Interviewer: How does an antibody grip a small protein whose surface mixes charges, oily side chains and exposed backbone? Our target is archaeal large ribosomal subunit protein uL23.

The target sequence is: MALIKYPITTEKAIGMIELQNKIVFVVDKSATKPGVKEEVEKTFGVKVAQVNILITPKGQKRAYVKLAKGFSADEVAAKMGVA

The starting antibody Fv is: VH: EVQLLESGGGLVQPGGSLRLSCAASGFTFSNNNMGWVRQAPGKGLEWVSSINIFGDIIYYADSVKGRFTISRDNSKNTLYLQMNSLRAEDTAVYYCAKGSFYRRHWYFSYWGQGTLVTVSS VL: DIQMTQSPSSLSASVGDRVTITCRASQYIRSGLNWYQQKPGKAPKLLIYSASRLQSGVPSRFSGSGSGTDFTLTISSLQPEDFATYYCQQGYTSSSTFGQGTKVEIK

Here is the predicted structure of the unmutated complex.
Amino acid sequence: MALIKYPITTEKAIGMIELQNKIVFVVDKSATKPGVKEEVEKTFGVKVAQVNILITPKGQKRAYVKLAKGFSADEVAAKMGVA
Amino acid sequence: EVQLLESGGGLVQPGGSLRLSCAASGFTFSNNNMGWVRQAPGKGLEWVSSINIFGDIIYYADSVKGRFTISRDNSKNTLYLQMNSLRAEDTAVYYCAKGSFYRRHWYFSYWGQGTLVTVSS
Amino acid sequence: DIQMTQSPSSLSASVGDRVTITCRASQYIRSGLNWYQQKPGKAPKLLIYSASRLQSGVPSRFSGSGSGTDFTLTISSLQPEDFATYYCQQGYTSSSTFGQGTKVEIK
Repeated sequence: MALIKYPITTEKAIGMIELQNKIVFVVDKSATKPGVKEEVEKTFGVKVAQVNILITPKGQKRAYVKLAKGFSADEVAAKMGVA
Repeated sequence: EVQLLESGGGLVQPGGSLRLSCAASGFTFSNNNMGWVRQAPGKGLEWVSSINIFGDIIYYADSVKGRFTISRDNSKNTLYLQMNSLRAEDTAVYYCAKGSFYRRHWYFSYWGQGTLVTVSS
Repeated sequence: DIQMTQSPSSLSASVGDRVTITCRASQYIRSGLNWYQQKPGKAPKLLIYSASRLQSGVPSRFSGSGSGTDFTLTISSLQPEDFATYYCQQGYTSSSTFGQGTKVEIK
């Protein structure tokens, strides 16, 4: 994966997986919304409905990735781990 | 059509080694977690190992930990099982299986035909 | 580890019979229970995943039910091609486990 570094696994982020069908990634500084969408879809075999990017006060770039109907953020999380 | 083709089985003495391969086609190998399941002659199924899409998260059954190593090469669509320090109780048909998820639960959606490993003095 | 116990170990039934096989988990596994069919000399084939979901291409006479620790596979009208051994498997934890199998023989 060129743009995606690792998922955020805080209690709040896990809640987004379950309640909002969203997974949050730390991404490279060069990441764009279309770039993240393409990489997530290709890497995990899913469809992405929306990507929002923000930069934290510390300068970390994060991507909030909402999956399309028929695909789940649980699936993406499981594919990054095995469970 | 999903196809999984195991190879590398054979006869080996106790303490020996074998490397199993599983060639995958008919699906995007790099998007799918994979596993090995074995079956001793006349016995039931035993899960052996699972590996995630990146090859960096791996689980083993207690019976094989420290002796077996699962790996994958996504550029070659191939899953591997390196089996070291083989014992008679490792004698089994070894199946390659495609892992799938539904609502945080694993299942093995497609299976190869298996390759026989016989460990005998 | 989660132990999976199948009942019965074997059974004999006639074509057209309703057959039930049970699987009990040693601890709670939600709906993380799968069923496989294996014919002699062949690889296992997935029938049911997540307790009750039919795999594509599996005849509708197969159904699964249960949640928590107690699960059932039902064949509503047994056919000659259903002569096989059936395994349950929990996919709830990373260290998956199989039941010991149930052999179904046709009279």

Designer: The structures and effects I describe are computed predictions, and real binding may differ. HC and LC mark the antibody's heavy and light chains, each numbered sequentially; unprefixed residues are the target's. The baseline is the best design so far, initially one the model cannot place confidently.

Interviewer: Do HC N31D in CDR-H1 and HC N52T in CDR-H2 make it stick better? Neither asparagine has a known partner.

Designer: No, predicted binding worsens. The placement stays uncertain, so no contact explains why.

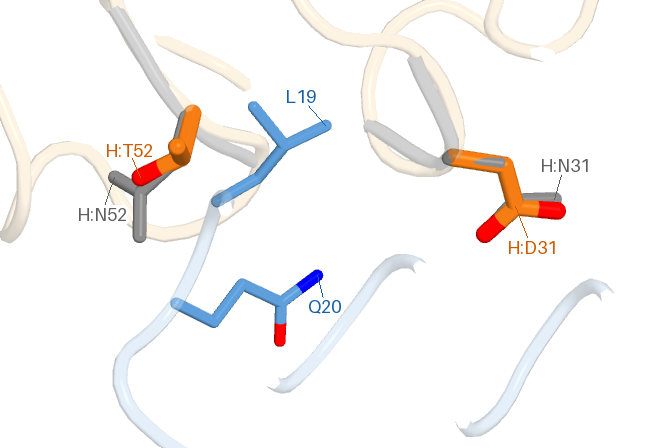
HC N31D and N52T near target L19 and Q20, with old side chains gray, new ones orange and target residues blue. The close-ups each come from a single predicted structure, whose polar contacts are dashed; some don't hold up in repeat predictions, and the text doesn't count them.

Interviewer: Should I expect HC N33Q, lengthening another unplaced CDR-H1 amide, to leave binding intact or change it?

Designer: Expect a change for the worse. There is still no dependable structure to interpret.

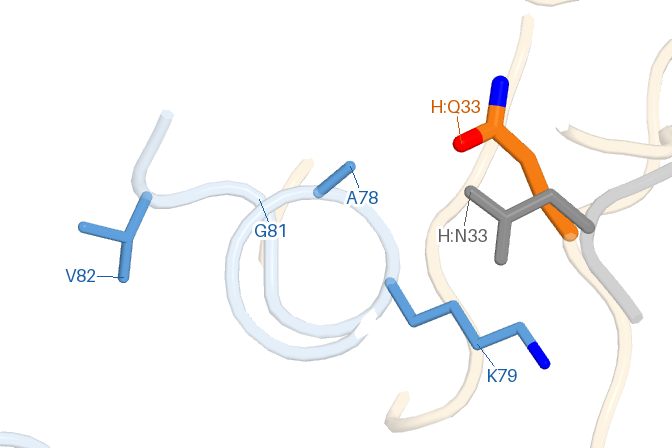
HC N33Q with target A78, K79, G81 and V82.

Interviewer: Is HC R104K, at a CDR-H3 position without established contacts, an improvement?

Designer: Yes, a large predicted improvement, and our new baseline. The antibody settles, with the lysine forming salt bridges to E18 and D74. Arginine is positive too, so lysine's smaller head may simply fit these acids better.

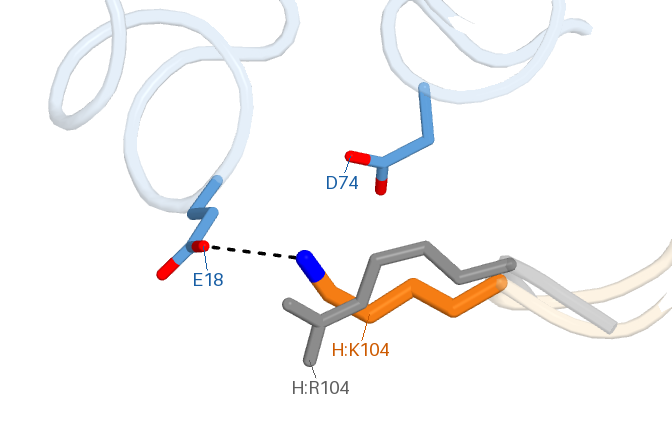
HC R104K with target E18 and D74.

Interviewer: What is your verdict on HC W106S with LC S94N? The CDR-H3 tryptophan rests against A78; the CDR-L3 serine has no lasting partner.

Designer: Strongly unfavourable in the model, which loses track of the complex. Removing the large ring may cost packing or loop support, though both swaps could contribute.

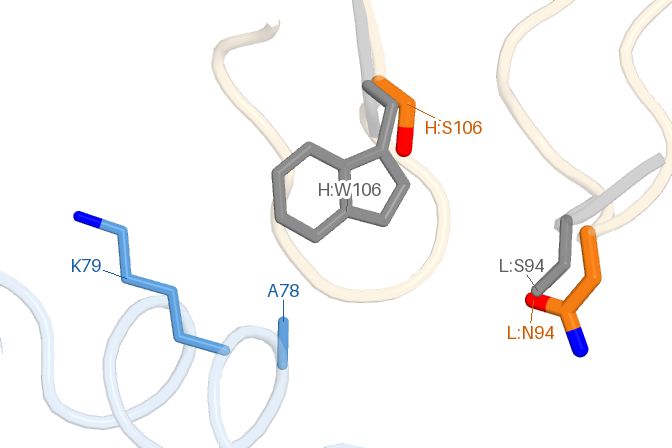
HC W106S and LC S94N, with target A78 and K79.

Interviewer: Good or bad: HC S30G with HC N52K? The CDR-H1 serine grazes T43, and the asparagine hydrogen-bonds to the K79 backbone.

Designer: Very bad for predicted binding. No clear docking survives. Lysine probably cannot reproduce the short amide's bond, and glycine may loosen its loop.

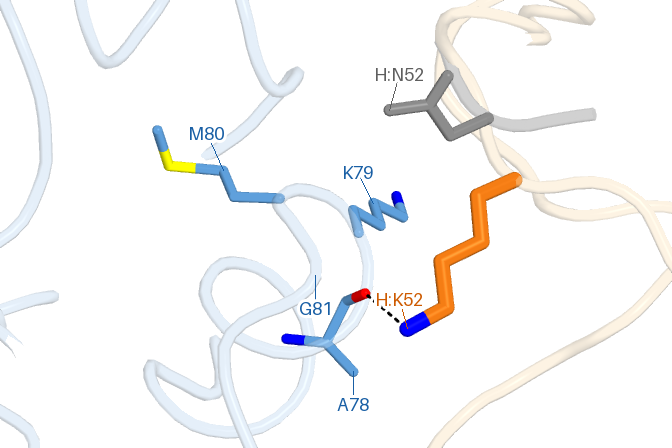
HC N52K with target A78, K79, M80 and G81.

Interviewer: How does HC R103G in CDR-H3, with LC S94N, alter recognition? Neither old residue holds the target steadily.

Designer: Predicted recognition improves, and both swaps join the baseline. The glycine brushes S72, D74 and E75, while LC N94 stays unengaged. HC F101 moves from D74 to K79, and HC W106 leaves A78. Shedding an idle arginine may let the loop resettle, but neither swap is tested alone.

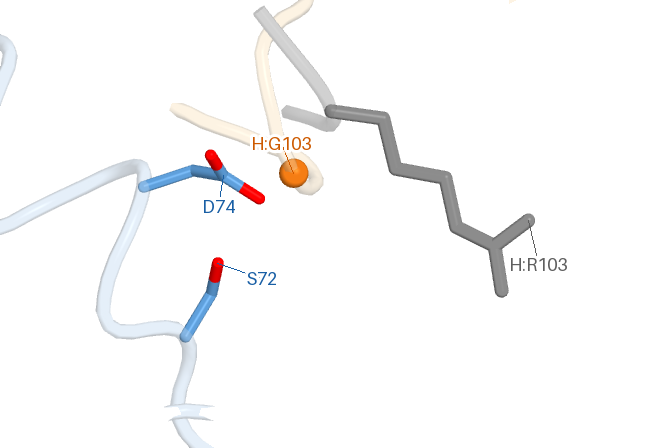
HC R103G with target S72 and D74.

Interviewer: Does HC D56S, replacing a CDR-H2 aspartate with no regular contact, tighten binding?

Designer: No, computed binding weakens. The antibody shifts and the serine meets Y6. HC N33 bonds to the K79 backbone, and HC N52 to the M80 backbone while touching that residue. But HC N31 loses F44, G45 and its backbone bond to K79. The gains apparently don't cover the losses.

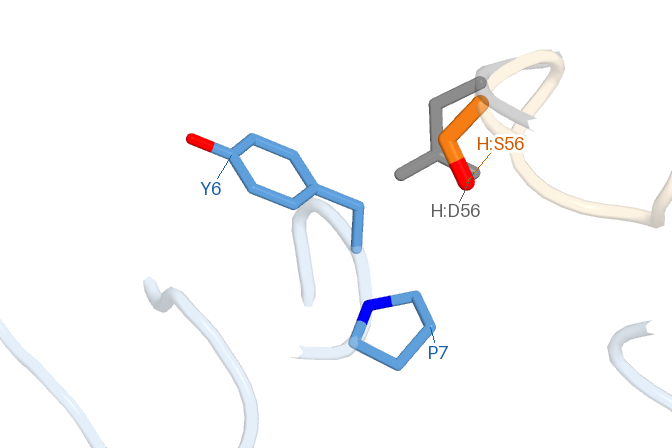
HC D56S with target Y6 and P7.

Interviewer: Would HC D56S together with HC I58T leave binding intact? That CDR-H2 isoleucine is also unengaged.

Designer: The prediction changes sharply for the worse. The same shift and trade of contacts appear, and the threonine finds no partner. Since this falls further than the serine alone, the isoleucine may help support the loop.

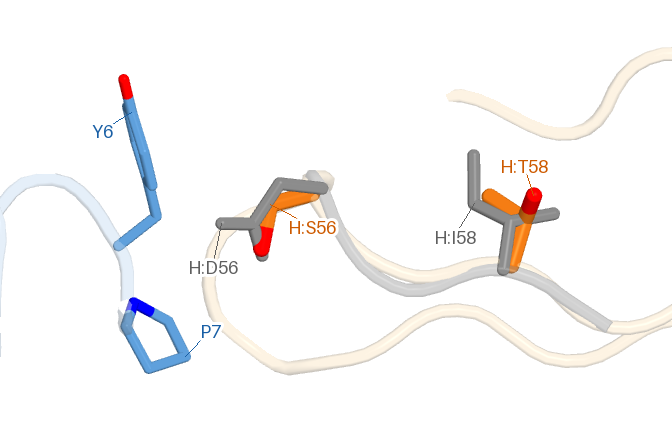
HC D56S and I58T, with target Y6 and P7.

Interviewer: Is HC I53E with HC I57T a step forward? Within CDR-H2, the former isoleucine lies against T43, F44 and K79, the latter against G81.

Designer: No, a long step backward in the model, leaving no reliable arrangement. Both swaps make oily contacts polar, and burying a charge beside F44 is plausibly costly.

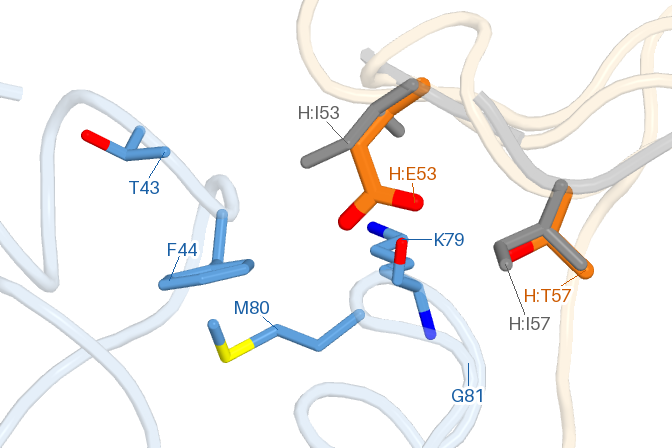
HC I53E and I57T, with target T43, F44, K79, M80 and G81.

Interviewer: How would you judge HC F54L with HC K104N? The CDR-H2 ring touches M1, T43, F44 and M80; the lysine now sits against D74.

Designer: Unfavourably: expected binding plunges and the placement becomes uncertain. The mutant gives up both an aromatic face and a charge beside an acid, and either might matter.

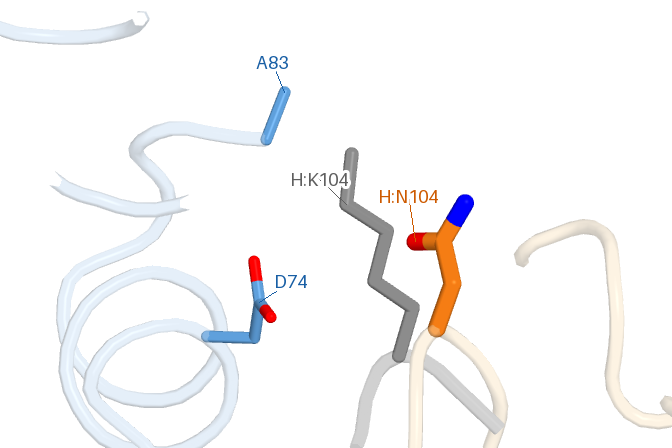
HC K104N with target D74 and A83.

Interviewer: Are HC N31D and HC F101S good or bad? The asparagine bonds to the K42 and T43 backbones, touches F44 and G45, and reaches K79 through its own backbone. The CDR-H3 phenylalanine covers E75, A78 and K79.

Designer: Very bad, by prediction, with no settled complex. Aspartate's side chain cannot donate hydrogen bonds to backbone carbonyls, and serine cannot cover what the ring did. Both are plausible causes.

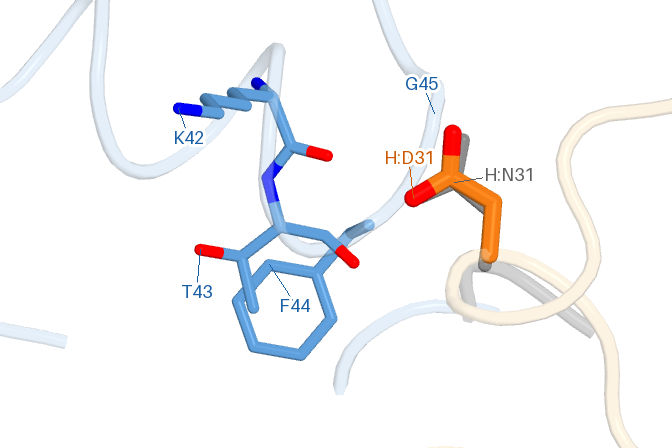
HC N31D with target K42, T43, F44 and G45.

Interviewer: What do HC I53L and HC D56S do to recognition? The isoleucine meets T43, F44 and K79, while the aspartate remains unpartnered.

Designer: Modelled recognition improves, so both enter the baseline. The earlier shift returns: the serine meets Y6, HC N33 and HC N52 gain their backbone bonds, and HC N31 loses the same contacts. Now the leucine nestles against F44 and M80. Because the serine alone hurts, leucine makes the difference here, perhaps because its branching suits the shifted position.

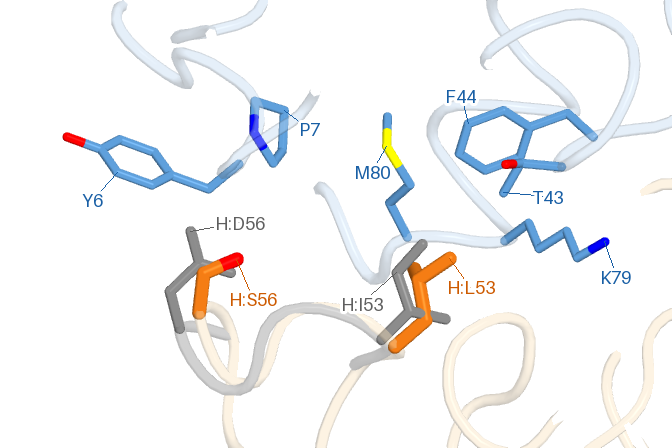
HC I53L and D56S, with target Y6, P7, T43, F44, K79 and M80.

Interviewer: Do HC N31Y and HC F54L help it stick? The asparagine now touches T43, and the phenylalanine spans I4, K5, Y6, P7, F44 and M80.

Designer: No, predicted binding gets much worse. The tyrosine reaches K42 and T43, but the leucine touches only M1 and I4. Lost coverage of the hydrophobic patch is the likely reason, although the swaps aren't separated.

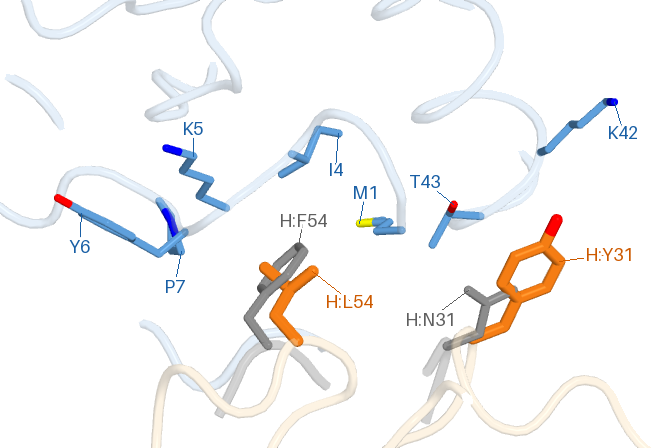
HC F54L and N31Y, with target M1, I4, K5, Y6, P7, K42 and T43.

Interviewer: Should HC I57M with HC G103Y change binding? The isoleucine leans on G81 and V82, and the glycine skims E75.

Designer: Yes, for the worse in the model. Both new residues keep those partners, and LC N94 gains a bond to the G81 backbone, but HC K104 loses E75. The tyrosine's bulk may displace its neighbour, though the contacts don't settle it.

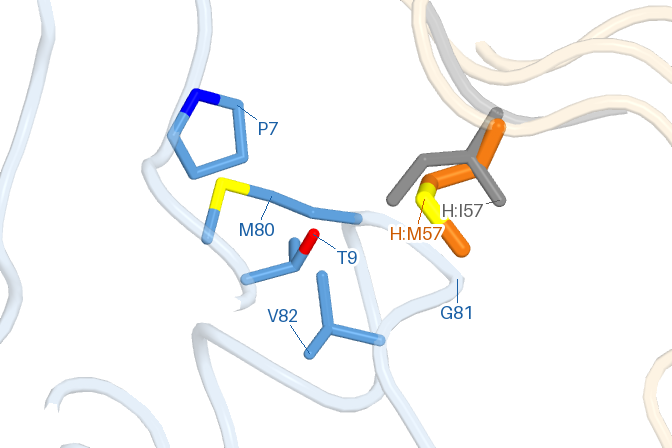
HC I57M with target P7, T9, M80, G81 and V82.

Interviewer: Does HC F54Y with LC N94T beat the baseline? The ring occupies that same broad patch, and the asparagine now touches G81.

Designer: No, it is predicted to be on par, so the baseline stays. Tyrosine keeps all of phenylalanine's partners, and threonine touches A83 instead. Preserving the ring seems to preserve the fit.

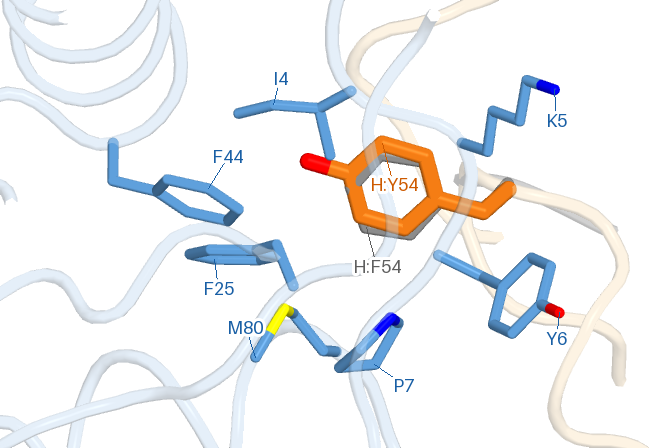
HC F54Y with target I4, K5, Y6, P7, F25, F44 and M80.

Interviewer: Your verdict on HC S56A with HC F101I? The serine adjoins Y6, and the phenylalanine lies across A78 and K79.

Designer: Strongly unfavourable; computed binding drops and the docking becomes unclear. A branched chain may be a poor substitute for a flat ring on this helix, but the lost hydroxyl could also count.

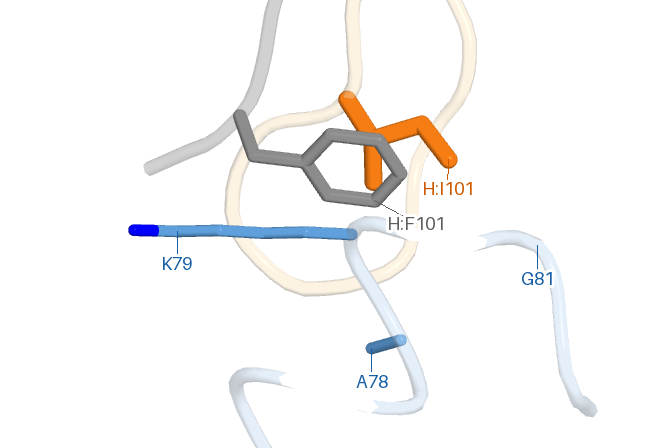
HC F101I with target A78, K79 and G81.

Interviewer: Which design comes out best overall?

Designer: The one carrying HC I53L, HC D56S, HC R103G, HC R104K and LC S94N. Its predicted binding far exceeds the start's, with a confidently modelled interface.

Its sequence is: VH: EVQLLESGGGLVQPGGSLRLSCAASGFTFSNNNMGWVRQAPGKGLEWVSSINLFGSIIYYADSVKGRFTISRDNSKNTLYLQMNSLRAEDTAVYYCAKGSFYGKHWYFSYWGQGTLVTVSS VL: DIQMTQSPSSLSASVGDRVTITCRASQYIRSGLNWYQQKPGKAPKLLIYSASRLQSGVPSRFSGSGSGTDFTLTISSLQPEDFATYYCQQGYTNSSTFGQGTKVEIK

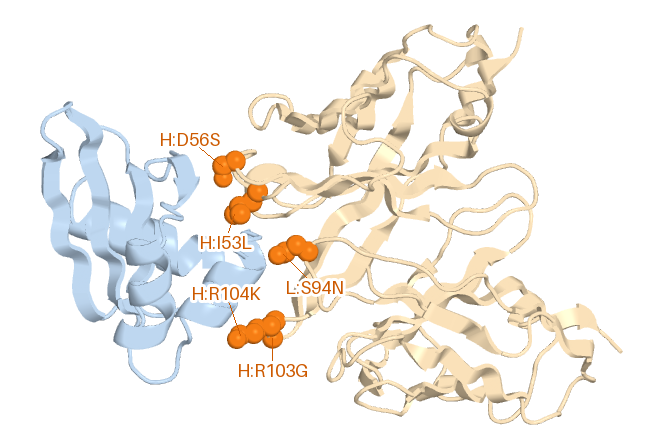
The final complex, with the target pale blue, the antibody pale orange and changed side chains as orange spheres.

Interviewer: So what does this target want from a binder?

Designer: The predictions favor hydrophobic coverage bordered by backbone hydrogen bonds. CDR-H2 supplies much of it: phenylalanine or tyrosine at HC 54 over I4 through P7, F44 and M80, leucine at HC 53 paired with serine at HC 56, and isoleucine at HC 57 against G81 and V82. HC N33, HC N52 and HC Y59 bond to the backbones of K79, M80 and G81 respectively. From CDR-H3, the model favors phenylalanine at HC 101 across A78 and K79, and lysine at HC 104 beside D74 and E75.

It disfavors mutants that remove those rings, make the CDR-H2 hydrophobic residues polar, or replace the short amides at HC 31, 33 and 52. Most of that evidence comes from paired swaps, so individual blame remains uncertain.